Designing a minibinder against a Clostridium DUF6514 family protein

Our target was a DUF6514 family protein from Clostridium.

Target sequence: MLLNREVTTQYSHNSERKYIYRITEDLLDGIKEYGIEVIREDKSEGIITRCVREEVKHISSKKEWVFQILSILSRNEVSPIHLVDVIGEYMDSSSCLV

Starting binder sequence: MSKEERKKELEDLILDYFNFFKKFPLKENKIKKFAELLKERLVEELGLSKEKAIKIAKILAKEIIEGIKNGKKGIEVAEELAKKYQ

Folding the sequences together gives this model.
Amino acid sequence: MLLNREVTTQYSHNSERKYIYRITEDLLDGIKEYGIEVIREDKSEGIITRCVREEVKHISSKKEWVFQILSILSRNEVSPIHLVDVIGEYMDSSSCLV
Amino acid sequence: MSKEERKKELEDLILDYFNFFKKFPLKENKIKKFAELLKERLVEELGLSKEKAIKIAKILAKEIIEGIKNGKKGIEVAEELAKKYQ
């Protein structure tokens, strides 16, 4: 189970986007909580031209649930700009059970 | 913001939404939700008026979906739409 995932997509001859998906962790009221950080690095001609970053903390204390979300994000190449809204979709689905 | 920089920012935003709509086949009500978020980004990042942003966000969402249905590449759609609506 990887804490970090990287996906690179070339979208034109000299331009690519690299997505970096990381599991983060911290404490919330003494309980270990897991979050997700997504970074998009744009390169043109081998030079980083843009970096966009977003993080959602305290998604769950259940590490395996957050890893499932991470896998979905990376497989679908979700951009940082959509991270909060996509996580909200999955949190709403699982809240039906809790 | 320069005209060239504004075009590039719009192109970048459209490409992100194209890839998102392509990967997450969304029901109609969810498409409306993400078009509303696109409108907010047009106001905040590109400085459009609310009225213009509403109109353009609806057009962009529709054109992005049509581009996906027609098998176009995201960068092609993003370049065309950014040029048209810059």

All the structures and effects on binding here were computed rather than measured, so they may be mistaken.

1. The first variant combined D12N, D16S and K23D, and it was predicted to stick to the target less well than the starting design, our current lead. All three positions lay on the binder's first helix. Asp12 had formed salt bridges with the target's Arg17, Arg40 and Arg50, despite sitting near its Asp42. Binder Asp16 had paired with target Arg17 and Arg40, hydrogen-bonded to Ser79 and rested against Ile81, while binder Lys23 had paired with target Glu77. The variant could not be placed reliably on the target. Removing acids that faced arginines, and putting one opposite a glutamate, plausibly spoiled the charge match, but we could not apportion the blame.

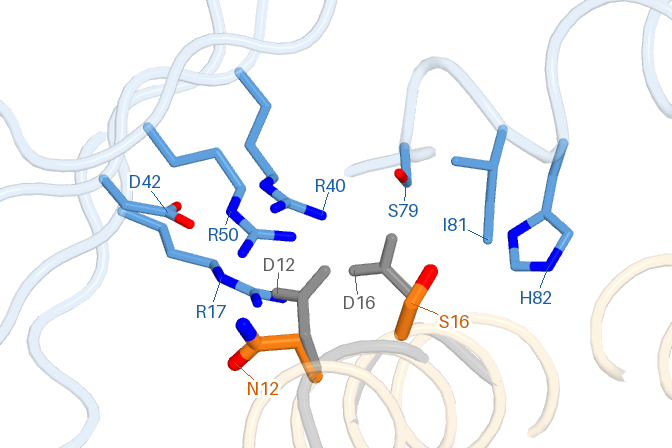
Binder substitutions D12N and D16S, overlaid on the earlier pose, with old side chains in gray, new ones in orange, and target residues including Arg17, Arg40 and Arg50 in blue. Only one of the repeated predictions is pictured each time, with dashes for its possible hydrogen bonds; the description keeps to bonds found in a majority of the models.

2. For E79K, on the binder's fourth helix, predicted affinity was essentially unaltered. Neither the glutamate nor the lysine kept up any contact with the target, which probably explained why reversing the charge mattered so little. We stayed with the starting design.

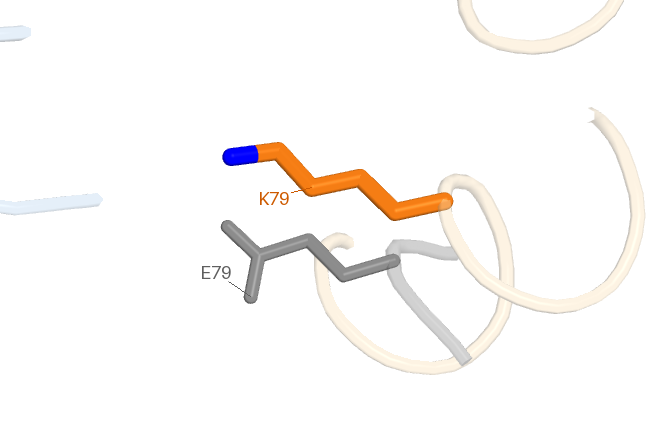
Binder substitution E79K, with no target residue near enough to be drawn.

3. Next we looked at K33N, on the second helix, and the prediction was reduced binding. The binder's Lys33 had made a salt bridge with the target's Glu89. Asparagine is shorter and uncharged, so losing that attraction was the likely cause, although there was no dependable model of the new complex to inspect.

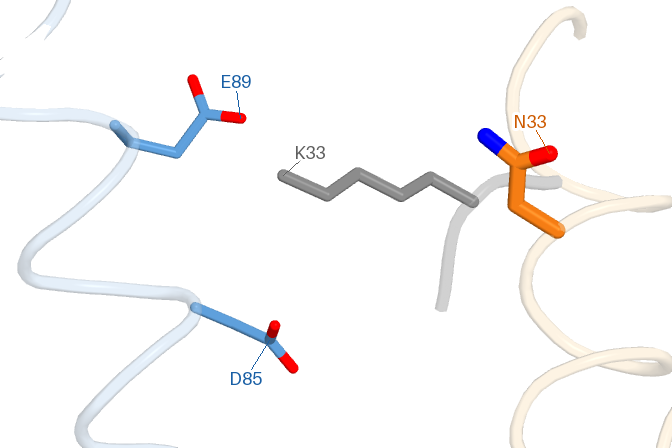
Binder substitution K33N beside target Asp85 and Glu89.

4. For the variant with D12K, L13A and K33Y, binding was expected to be weaker than the current lead's. On the first helix, a positive lysine replaced the aspartate facing the target's arginines, and alanine replaced a leucine that had only grazed target Ile81. On the second, tyrosine removed the charge that had paired with target Glu89. The new contacts were uncertain. Repulsion at position 12 seemed plausible, but the previous variant suggested that losing Lys33 could also carry a cost.

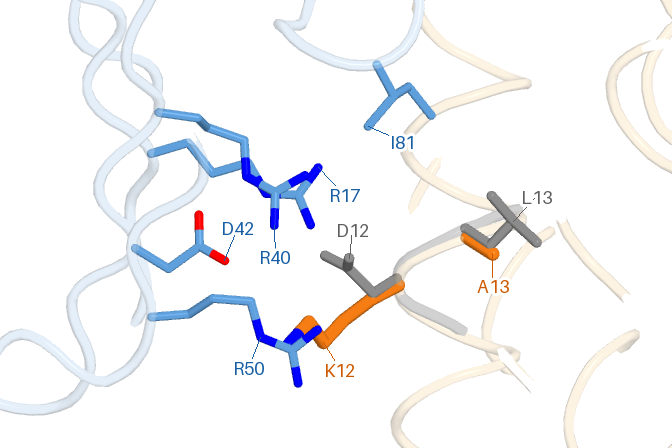
Binder substitutions D12K and L13A, overlaid on the earlier pose, near target Arg17, Arg40, Asp42, Arg50 and Ile81.

5. Carrying R41K, the binder formed a weaker predicted interaction than the current lead did. Its Arg41, on the second helix, had lain against the target's Ile81 and hydrogen-bonded to that residue's backbone. Lysine kept the positive charge, yet no convincing bound arrangement emerged. The inference was that arginine's reach and its flat, hydrogen-bonding head supplied something that charge alone could not.

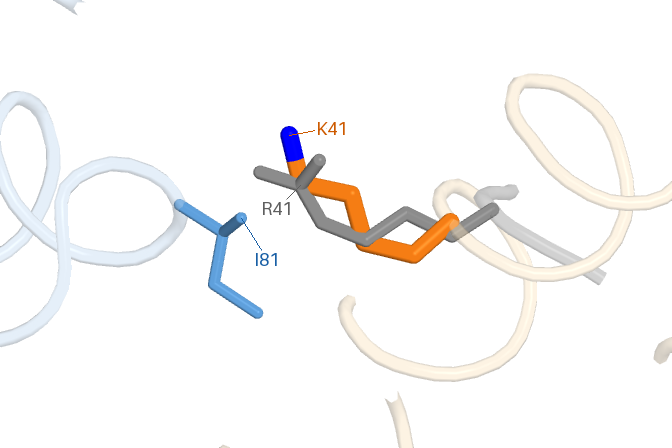
Binder substitution R41K next to target Ile81.

6. The binder bearing Y17L was predicted to hold the target less tightly than the current lead. From the first helix, Tyr17 had packed against the target's Ile81 and His82. Leucine is hydrophobic, but it is shorter and lacks a broad aromatic face, so it may have covered that patch poorly. Where it would actually sit remained unresolved.

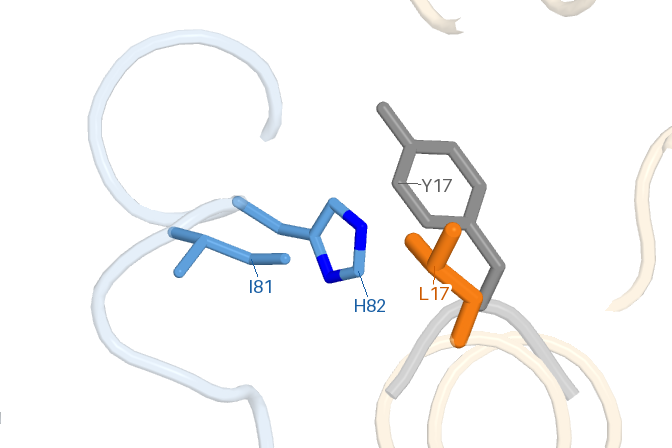
Binder substitution Y17L, overlaid on the earlier pose, with target Ile81 and His82.

7. With E9Y, near the start of the first helix, computed affinity was compromised. The binder's Glu9 had formed a salt bridge with the target's Arg50. We had no trustworthy placement for the variant, but a bulky, neutral ring was presumably a poor replacement for an acid opposite that arginine.

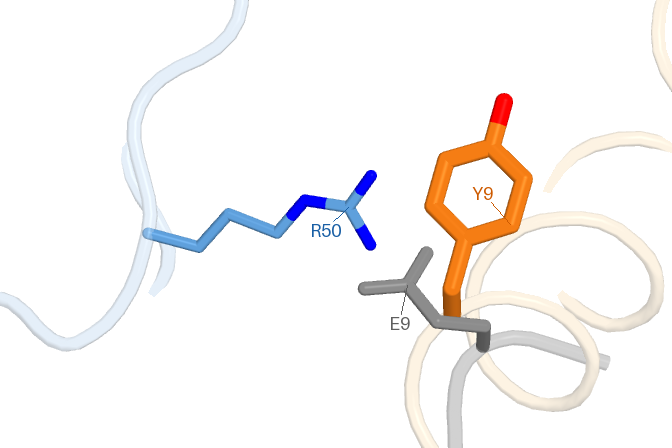
Binder substitution E9Y beside target Arg50.

8. We then came to F20P, K23F and K30F together, and the predicted call was reduced binding. On the binder's first helix, Phe20 had nestled against target His82 and Val86, and Lys23 had paired with target Glu77. On the second, Lys30 had touched target Glu89 and formed a salt bridge with it. Proline removed the ring and may have distorted the helix, while the phenylalanines removed positive charges. Without a clear bound structure or separate tests, those effects stayed entangled. The starting design remained the current lead.

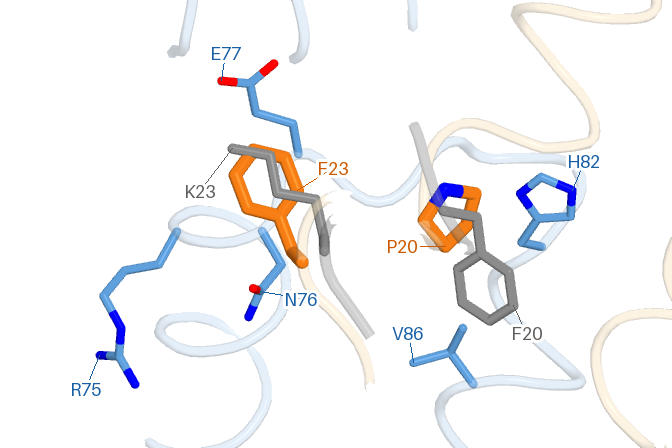
Binder substitutions F20P and K23F among target residues including Asn76, Glu77, His82 and Val86.

9. For the F34Y variant, binding was expected to be stronger than the current lead's. Phe34, on the binder's second helix, had rested against the target's Asp85. Tyrosine preserved that contact and also reached target Glu89, packing against it and making a hydrogen bond. Adding a hydroxyl to the same ring, within reach of a carboxylate, offered a natural explanation. Elsewhere, binder Asp12 gained packing against target Arg50, and binder Arg41 lost its packing against target Ile81 while keeping the backbone hydrogen bond. This variant became the current lead, and F34Y was carried forward.

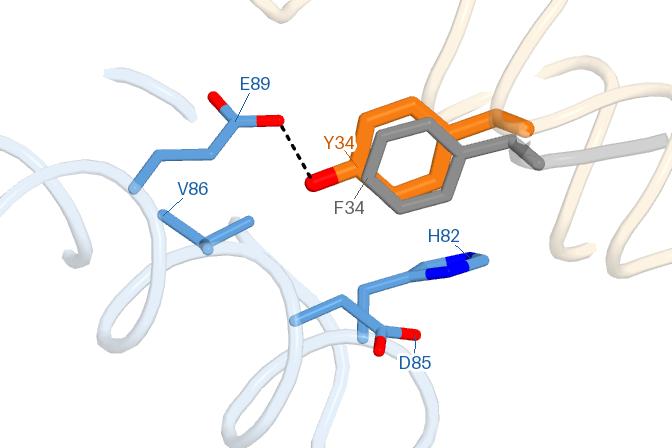
Binder substitution F34Y with target His82, Asp85, Val86 and Glu89.

10. Carrying L15F, F20S and I65V, the binder made a far weaker modelled interaction than the current lead. On its first helix, Leu15 had sat against target Tyr11 and Arg17, and Phe20 against target His82 and Val86. Ile65, on the third helix, had no lasting contact with the target. The variant found no well-defined position. A larger residue at 15 might have crowded its neighbours, and a small polar one at 20 might have left a gap, but neither was tested alone.

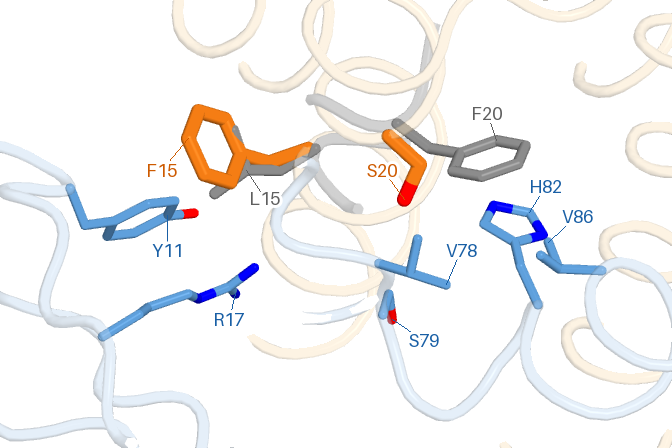
Binder substitutions L15F and F20S near target residues including Tyr11, Arg17, His82 and Val86.

11. The binder bearing K30E was predicted to stick about as well as the current lead. In that lead, Lys30 on the second helix touched the target's Glu89 but no longer formed a salt bridge with it. The glutamate put a like charge near Glu89 at no evident cost, perhaps because there was no bridge left to lose. The substitution was not adopted at this step.

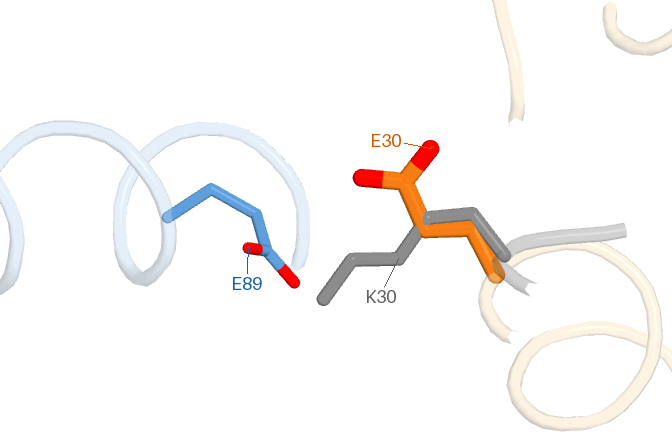
Binder substitution K30E beside target Glu89.

12. For F20G, P25L and R41M together, predicted affinity was severely compromised. Glycine, a poor helix former, removed the binder ring that had met target His82 and Val86. Methionine could not reproduce the hydrogen bond from binder Arg41 to the backbone of target Ile81. Pro25 had only brushed target Asn76, although it may have helped shape the binder loop it sat in. No reliable complex emerged, and any of these changes could have contributed.

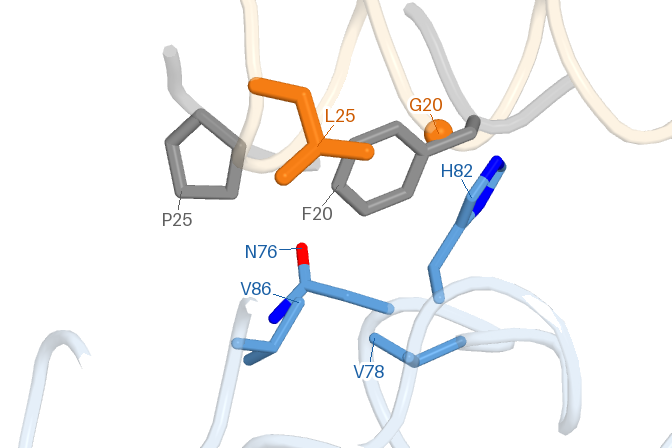
Binder substitutions F20G and P25L with target Asn76, Val78, His82 and Val86.

13. We next looked at D16I, F20L and R41K, and the prediction was sharply reduced binding. In the current lead, Asp16 had bridged to the target's Arg17 and Arg40 and hydrogen-bonded to its Ser79 and His82, none of which an isoleucine side chain could do. The binder also lost its aromatic ring at position 20 and took on R41K, already unfavorable alone in the starting design. The bound geometry was uncertain, and the large drop may have reflected several losses adding up.

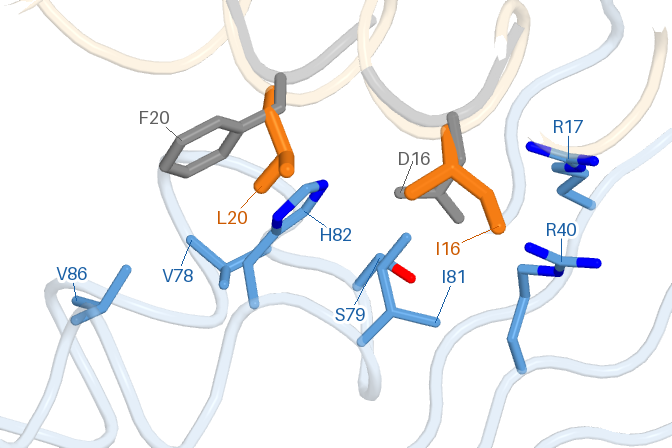
Binder substitutions D16I and F20L, overlaid on the earlier pose, near target residues including Arg17, Arg40, Ser79, His82 and Val86.

14. For the variant with N19S, Y34N and L37R, we expected much weaker binding than the current lead's. Asn19, on the binder's first helix, had made only glancing contact with target Arg17. On the second helix, Tyr34 and Leu37 had both leaned on target Asp85, with the tyrosine also bonding to target Glu89. Asparagine was probably too short to do the tyrosine's job. An arginine near Asp85 might sound attractive, but the variant could not be positioned with confidence, and its separate effect was unknown.

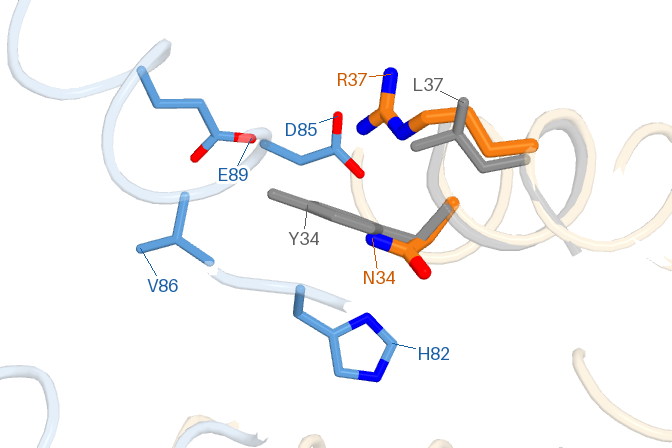
Binder substitutions Y34N and L37R, overlaid on the earlier pose, with target His82, Asp85, Val86 and Glu89.

15. Carrying A61F, the binder formed an interaction computed to be far weaker than the current lead's. Ala61, on the third helix, had no persistent contact with the target, and the variant gave no settled complex, so contacts did not explain this result. One possibility was that the large ring disturbed the packing of the binder's own helices.

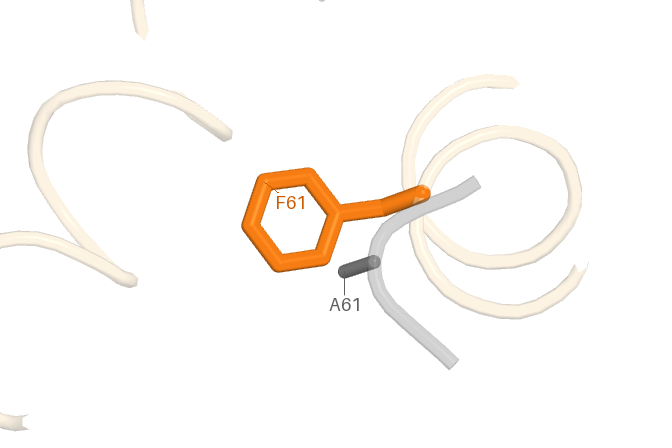
Binder substitution A61F, overlaid on the earlier pose, with no target residue close enough to be shown.

16. The binder bearing K23V, K30E and E79K was predicted to stick far better than the current lead. On the first helix, Lys23 had touched and paired with target Glu77, whereas Val23 packed against target Asn76. Binder Glu30 again sat near the like charge of target Glu89, and binder Lys79 just skimmed target Tyr11. Other contacts shifted too. Binder Asp12 gained a backbone hydrogen bond with target Arg17, binder Asp16 settled against target Ser79, and binder Asn19 hydrogen-bonded to the backbone of target Glu77. In exchange, Asp12 lost its salt bridge to target Arg40 and its packing on target Arg50, and binder Tyr17 no longer packed against target Ile81. The first helix may therefore have seated itself differently. K30E and E79K had each changed little alone, which made K23V a tempting explanation, but it was never tried by itself, so the credit belonged to the combination. All three substitutions were kept.

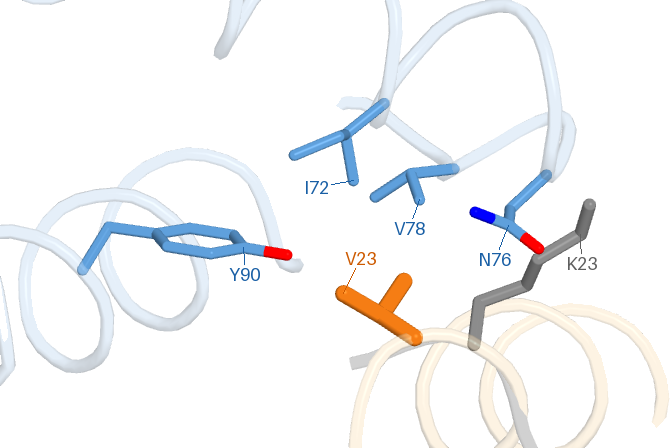
Binder substitution K23V, with the old binder overlaid on the new pose, near target Ile72, Asn76, Val78 and Tyr90.

That variant was the best design overall. It carried K23V, K30E, F34Y and E79K, its interface was modelled with confidence, and it was predicted to bind far better than the starting design.

Final binder sequence: MSKEERKKELEDLILDYFNFFKVFPLKENEIKKYAELLKERLVEELGLSKEKAIKIAKILAKEIIEGIKNGKKGIEVAKELAKKYQ

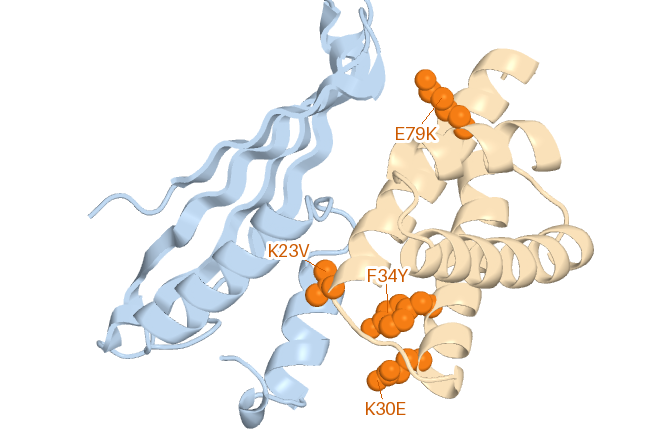
The whole final complex, with the target in pale blue, the binder in pale orange, and the side chains changed by K23V, K30E, F34Y and E79K as orange spheres.

So what did this target want from a binder? The predictions favored acids at binder positions 9, 12 and 16, facing the target's Arg17, Arg40 and Arg50, although only position 9 was tested alone. They favored aromatic rings at 17 and probably 20, over the target's His82 and Val86 region. On the binder's second helix, they favored Lys33 and Tyr34 as partners for target Glu89, and arginine at 41 against target Ile81. The best combination also placed a small hydrophobic valine at 23 against target Asn76, and a hydrogen-bonding asparagine at 19 beside target Tyr19 and Glu77. Binder Leu15, Phe24 and Ile75 supplied further packing, though their individual worth was not established.

Binder positions 30 and 79 tolerated either charge. What the predictions argued against was neutralizing or reversing the acidic face, trimming the interface rings, putting proline or glycine into the first helix, treating lysine as a stand-in for Arg41, or adding a bulky ring at position 61. Of those cautions, the ones drawn from single substitutions rested on the firmest ground.